Student: An arginine sits in the middle of this helical site on At5g61220, a Brassicaceae protein, with two loops of a nanobody against it.

The target sequence is: MVSSSEVLSLCRALLRAGRQFPDYNIREYSKRRTLDGFRMNKNLTDPSKVTEAYAEAKKQLFVAERVLKVYLAYPPKTKNIMEVKLQ

The starting nanobody is: QVQLQESGGGLVQAGGSLRLSCAASGGLRDEDFLAWFRQAPGKAREFAAGIVWGVDLADYEDSVKGRFTISRDNAKNTMYLQMNSLKPEDTAVYYCAAGTTITSDVTTNEDNYDYWGKGTQVTVSS

Folding the sequences together gives this model.
Amino acid sequence: MVSSSEVLSLCRALLRAGRQFPDYNIREYSKRRTLDGFRMNKNLTDPSKVTEAYAEAKKQLFVAERVLKVYLAYPPKTKNIMEVKLQ
Amino acid sequence: QVQLQESGGGLVQAGGSLRLSCAASGGLRDEDFLAWFRQAPGKAREFAAGIVWGVDLADYEDSVKGRFTISRDNAKNTMYLQMNSLKPEDTAVYYCAAGTTITSDVTTNEDNYDYWGKGTQVTVSS
């Protein structure tokens, strides 16, 4: 059973995760996708469909957090491969 | 920067109704979280109802569910709280709040709201 409090908290979590990406276009896309997703699902009344939509949004949060973690660990600019050999 | 101004408070008999308004200046974005908090005499300030501005998606504290309805008028940048079936224990100062910086996932924690109105008194007599 998914509560309205859980839905609002997930919405806030997705918005927070999306704000952390350094690229402006990714940040704006993430924000728009989150808001549109919640707009499309806000009138769902079937409990099983609500649970399914919530679980899908939780998967999106999990993926976003993983992608962000990788991005921060491996910045876009990579050092020269020959420098690795010279350690 | 958002400025919030509450209105509509007053004295009402138990079982009565009251509608609070929260006018916002400075512009609200679709992703902003707005809420009503209330503080009864001698008690901590507590979440009563909240809404995601651009989605019109709302949540309520258990003690007010079914009696209070939060809504918005986007054209007027105004949030409302319709309070029905009022009880003496609803007596409190009601605060309008806006969260424009997303620092935590918890929507009911007052620390996650960075703009506040000055409050409006609601008194429910028996």

What surrounds that arginine?

Tutor: It is target R12, numbering each chain sequentially, with no antibody scheme. Around it the target offers nonpolar L8, C11, L15, L35 and F38, and positively charged R16, R19, K31, R39 and K42. Every structure and every effect on binding here comes from computation, not from experiment. We compare each design with the best so far, the reference, beginning with the starting nanobody.

Student: Tell me whether D56S leaves the nanobody binding better or worse than the reference.

Tutor: Neither; predicted binding is about equal, so the reference stays. In CDR2, aspartate and serine both only graze target K42. Binder L57 gains contact with target F38, and binder T101 a backbone hydrogen bond to target R12, without a net benefit.

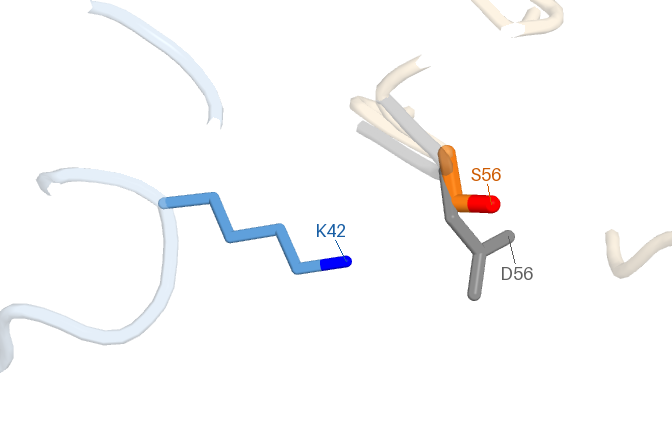
D56S beside target K42, with the old side chain gray, the new one orange and target residues blue. Each close-up shows one of several predicted models, with close polar atoms joined by dashes; the text counts only contacts that most of the models share.

Student: If V55M goes in, is the complex more or less stable?

Tutor: Less stable, by prediction. This CDR2 valine rests against target L35, F38 and R39 and makes a backbone hydrogen bond to K42. The variant cannot be placed reliably, but methionine may be too long for that space.

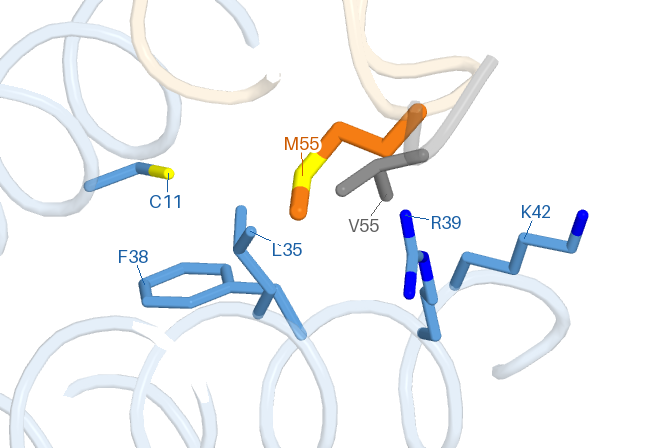
V55M among target C11, L35, F38, R39 and K42.

Student: Would skipping T100I+S104R mean missing a better binder?

Tutor: No, it is expected to bind about the same. In CDR3, position 100 still only brushes target R19, and 104 keeps its backbone hydrogen bond to target R12, which may explain the tolerance for another side chain. Binder V52 loses contact with target C11. Neither mutation is kept.

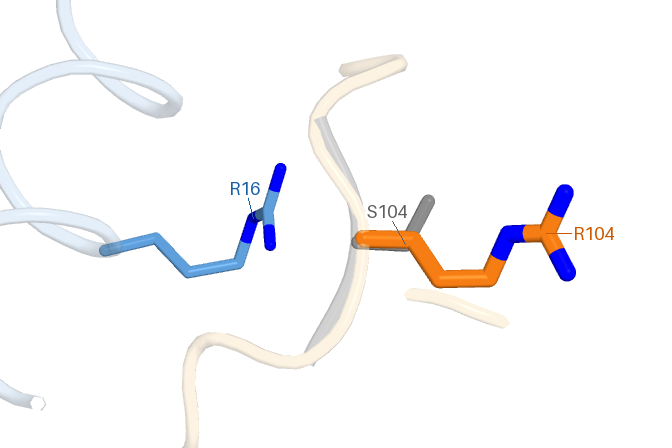
S104R beside target R16.

Student: Would ordering E31I+L57F give me a better binder?

Tutor: No, a far worse one is predicted, with no dependable pose. In the reference, CDR1 E31 touches target L15 and forms a salt bridge with K31, while CDR2 L57 lies against target L8. Losing the charge pair or adding a bulky ring could each be responsible.

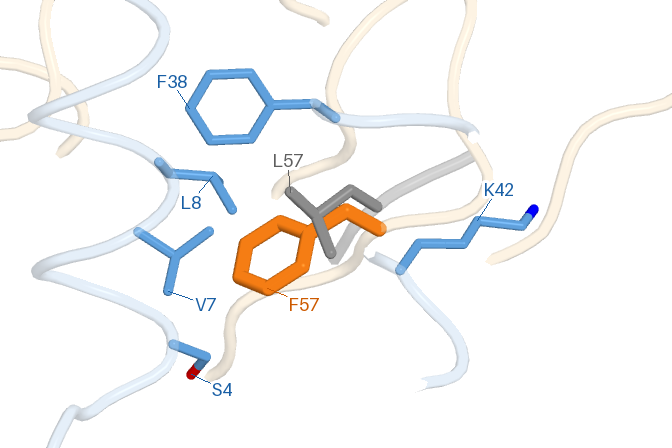
L57F, laid onto the earlier pose, with target S4, V7, L8, F38 and K42.

Student: Does D30A+F33G+T103A+S104T bind better or worse than the reference?

Tutor: Worse, in the model, and its placement is uncertain. CDR1 gives up the D30 carboxylate that pairs with target R39 and the F33 ring that covers target L8 and R12. Those seem costlier than the CDR3 changes, where T103 hardly reaches the target and S104 makes a backbone hydrogen bond.

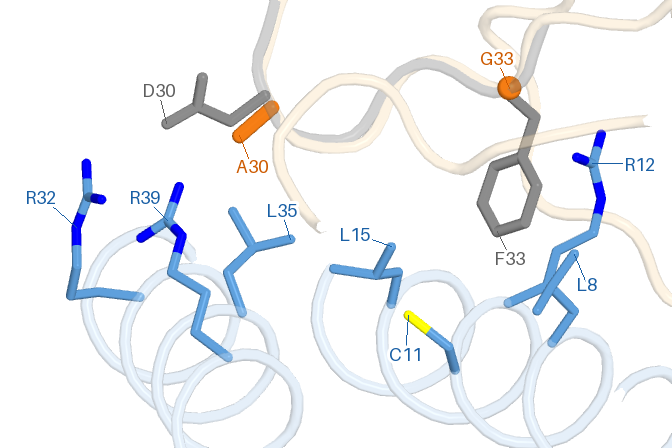
D30A+F33G, laid onto the earlier pose, with target L8, C11, R12, L15, R32, L35 and R39.

Student: With I102L, is the complex more or less stable?

Tutor: More stable, as computed, so this becomes the reference. Both side chains at this CDR3 position nestle among target R12, L15, R16 and R19, so the partners alone don't explain the gain. Arginine has a nonpolar stem, and leucine, branching farther from the backbone, may fit between those stems better.

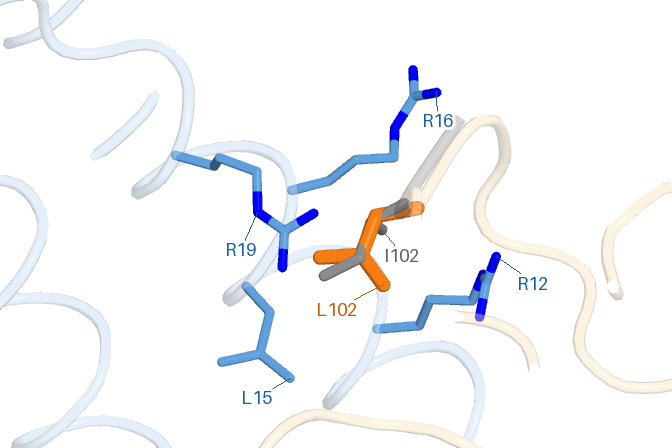
I102L among target R12, L15, R16 and R19.

Student: If I drop E31L+L102Y+T103Y+T108N, do I miss a better binder?

Tutor: No, predicted binding declines sharply, and no clear pose emerges. Binder E31 now pairs with target R19 as well as K31, which leucine cannot do. Tyrosines might also crowd CDR3, where L102 is packed and T103 has a backbone hydrogen bond to target R16. Binder T108 has no lasting contact to lose.

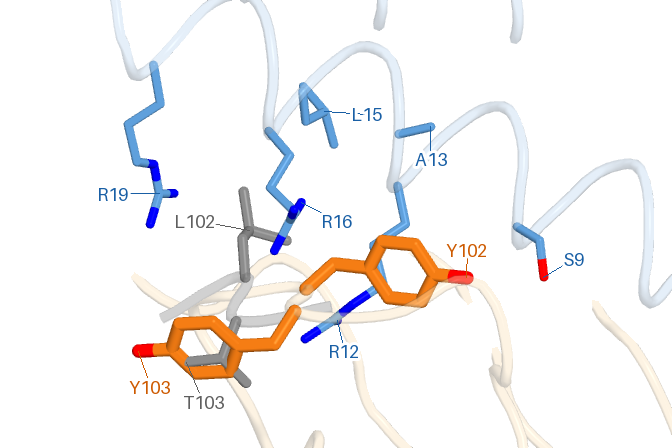
L102Y+T103Y, laid onto the earlier pose, with target S9, R12, A13, L15, R16 and R19.

Student: Would G50Y+G54S give me a better binder than I have now?

Tutor: No, a much worse one by prediction, with no trustworthy placement. In CDR2, G50 skims target L8 and G54 makes a backbone hydrogen bond to target R39. Glycine allows close approaches and unusual backbone angles, so either position may resist a side chain.

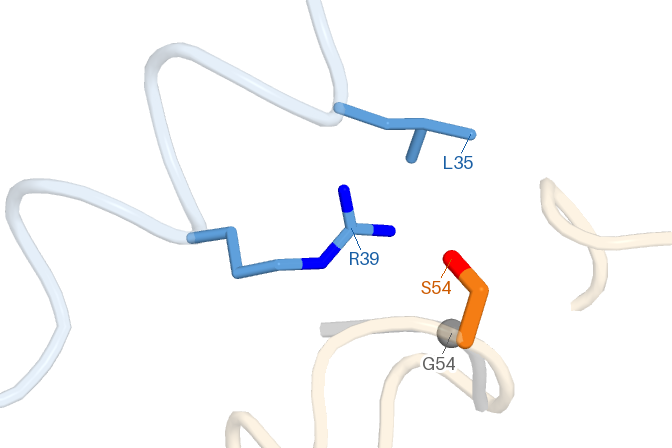
G54S near target L35 and R39.

Student: Tell me whether F33W+G50V+L57G+T108D binds better or worse.

Tutor: Worse, as modelled. Binder F33, currently against target C11, R12 and L15, becomes a tryptophan against L8 and R12. Glycine at 57 all but loses target L8, while positions 50 and 108 remain marginal. Binder V55 also lets go of target R39 and K42, suggesting that CDR2 loosens.

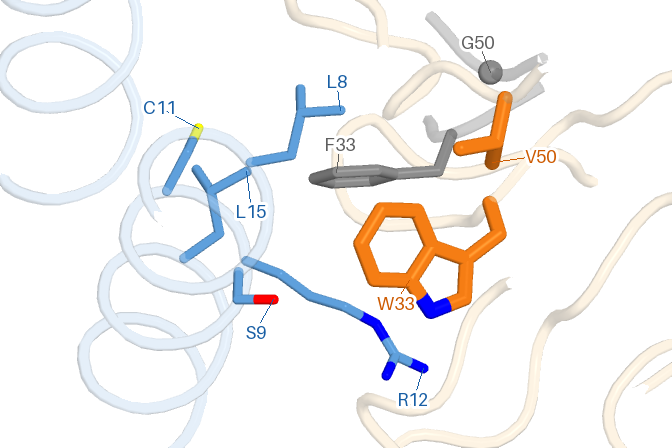
F33W+G50V with target L8, S9, C11, R12 and L15.

Student: If L102F+S104T goes in, is the complex more or less stable?

Tutor: Less stable, the prediction says. Phenylalanine keeps target L15, R16 and R19 but loses R12, and binder F33 comes away from target C11 and L15. Threonine preserves the backbone hydrogen bond at 104, so the ring is the likelier cause.

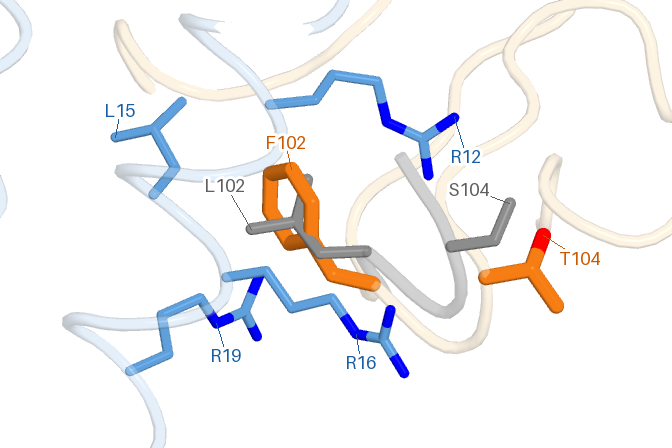
L102F+S104T with target R12, L15, R16 and R19.

Student: Would leaving out F33I+V55A+L102I+S104I cost me a better binder?

Tutor: No, computed binding is about the same, though the pose shifts. Binder I33 keeps only target R12, binder I102 meets target R12, A13 and R16, and binder A55 and I104 largely disengage. Binder D30 leaves target R39 and takes over the salt bridge to K31 from binder E31. The rearrangement may offset the losses; the reference stays.

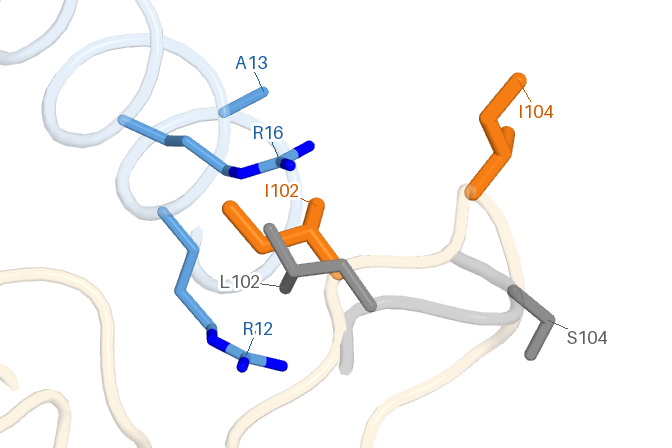
L102I+S104I with target R12, A13 and R16, the old binder laid onto the new pose.

Student: Would ordering F33L+V55L+L57R+D105Y get me a better binder?

Tutor: No, expect a far worse one. Binder F33, V55 and L57 cover the target's nonpolar patch, and CDR3 D105 forms a salt bridge with target R16. Without a credible pose the cause stays open: crowding at 55, a charge beside target L8 and the missing acid are all plausible.

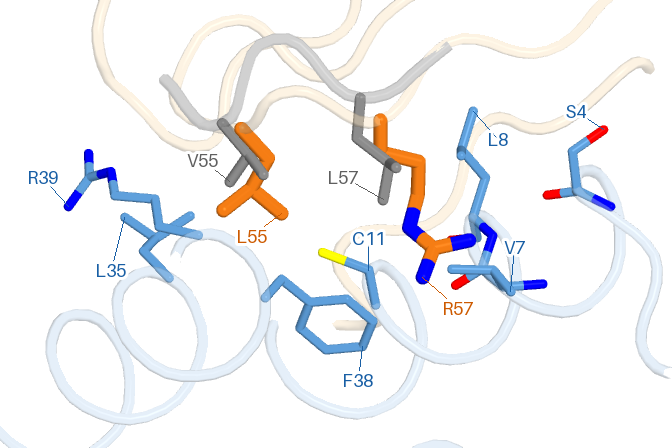
V55L+L57R, laid onto the earlier pose, with target S4, V7, L8, C11, L35, F38 and R39.

Student: Is binding better or worse with G54D+L102I?

Tutor: Far worse in the prediction, and the pose is unresolved. Restoring isoleucine undoes the earlier gain, but this drop is larger, which points to G54D. Although target R39 is positive, the backbone hydrogen bond to it may need glycine's close approach, consistent with the design containing G54S.

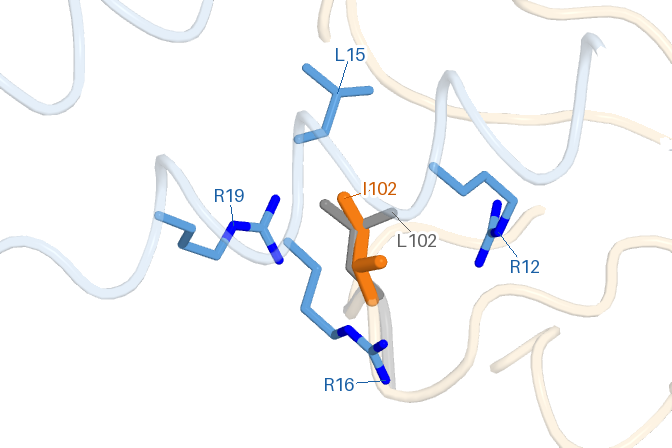
L102I among target R12, L15, R16 and R19.

Student: Would R29E+D30G+E31L+D59S make the complex more or less stable?

Tutor: Much less stable, as computed, with no settled pose. R29E removes a positive charge near target R19, but CDR1 also loses the acids that pair with target R39, R19 and K31. In CDR2, serine replaces an aspartate that hydrogen-bonds to target S4 and S5. Those losses probably outweigh any relief from repulsion.

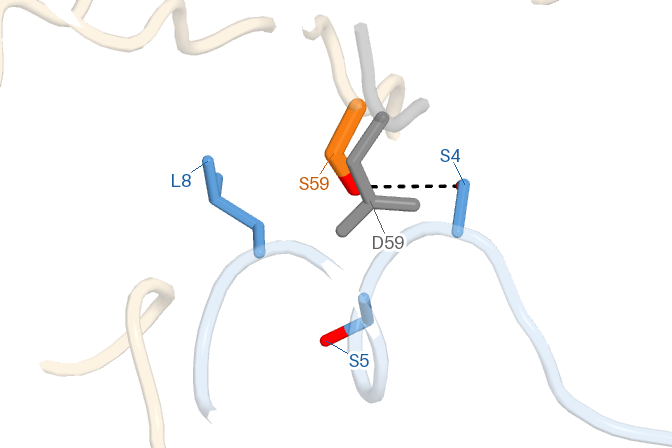
D59S with target S4, S5 and L8.

Student: Would skipping V52L+G99D+T101N+D111G mean missing a better binder?

Tutor: Yes, it is predicted to bind better and becomes the reference. In CDR2, L52 keeps target L8 and C11 and reaches L15. In CDR3, D99 forms a salt bridge with target R12 where glycine has no steady contact, and N101 turns a glancing touch on target R19 into a backbone hydrogen bond. Position 111 stays off the interface. Binder F33 loses target C11 and L15, and binder E31 its pairing with target R19. No single mutation can take the credit.

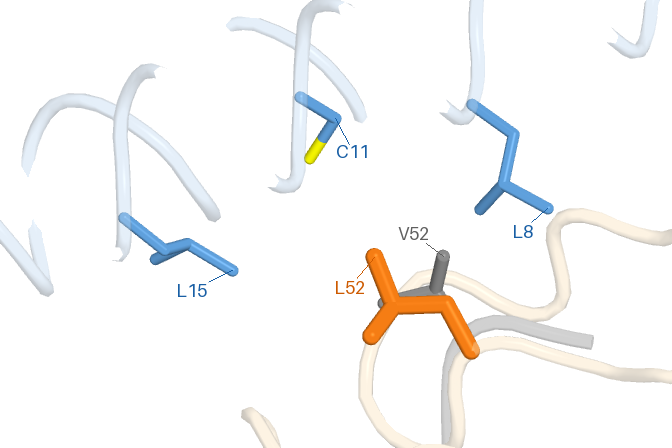
V52L with target L8, C11 and L15.

Student: Would ordering R29S give me a better binder?

Tutor: No, an equivalent one by prediction, so binder R29 stays. Serine removes the CDR1 charge near target R19, and salt bridges appear from binder E31 to R19 and from binder D56 to target K42. These contacts don't explain the unchanged outcome.

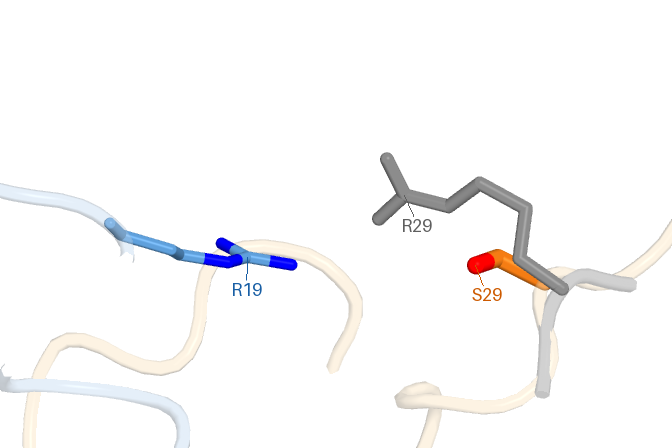
R29S beside target R19.

Student: Tell me whether L28T+D105L binds better or worse than the reference.

Tutor: Better, as modelled, and both mutations are kept. In the reference, binder D105 touches target A13 and has a backbone hydrogen bond to R12, but no longer pairs with R16. Leucine lies against R12, A13 and R16, plausibly suiting the alanine and arginine stems, though binder E31 and L102 lose packing on target K31 and R19 respectively. CDR1 position 28 has no steady contact either way, so D105L is the likelier contributor, although it is not isolated.

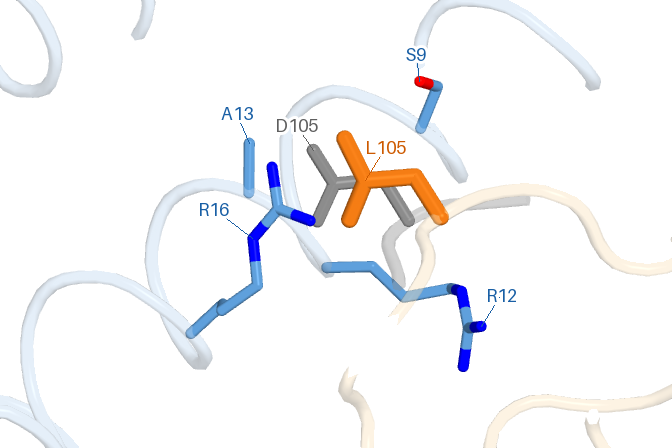
D105L with target S9, R12, A13 and R16.

Student: Which design is best overall?

Tutor: The one carrying L28T+V52L+G99D+T101N+I102L+D105L+D111G. It is predicted to bind far better than the start, with moderate confidence in its interface.

Its sequence is: QVQLQESGGGLVQAGGSLRLSCAASGGTRDEDFLAWFRQAPGKAREFAAGILWGVDLADYEDSVKGRFTISRDNAKNTMYLQMNSLKPEDTAVYYCAADTNLTSLVTTNEGNYDYWGKGTQVTVSS

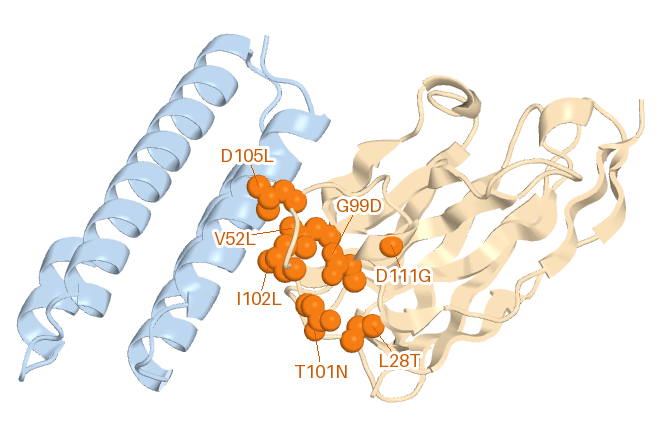
The whole final complex, target pale blue and binder pale orange, with side chains that differ from the start as orange spheres.

Student: So what does this target want from a binder?

Tutor: The predictions favor treating its arginines as both charges and nonpolar surfaces. Binder leucines at 102 and 105 lie along target R12 and R16, while acids at binder 99, 30 and 31 pair with target R12, R39 and K31 respectively. Binder 101, 103 and 104 add backbone hydrogen bonds. The target's nonpolar patch is covered by binder F33, L52, V55 and L57, with binder D59 hydrogen-bonding at its edge.

They disfavor a longer side chain at binder 55, replacing glycine at 54, an aromatic ring at 102, and stripping the acids from CDR1. Most of those warnings come from combined mutations, so they are less certain than the preferences for valine over methionine at 55 and leucine over isoleucine at 102.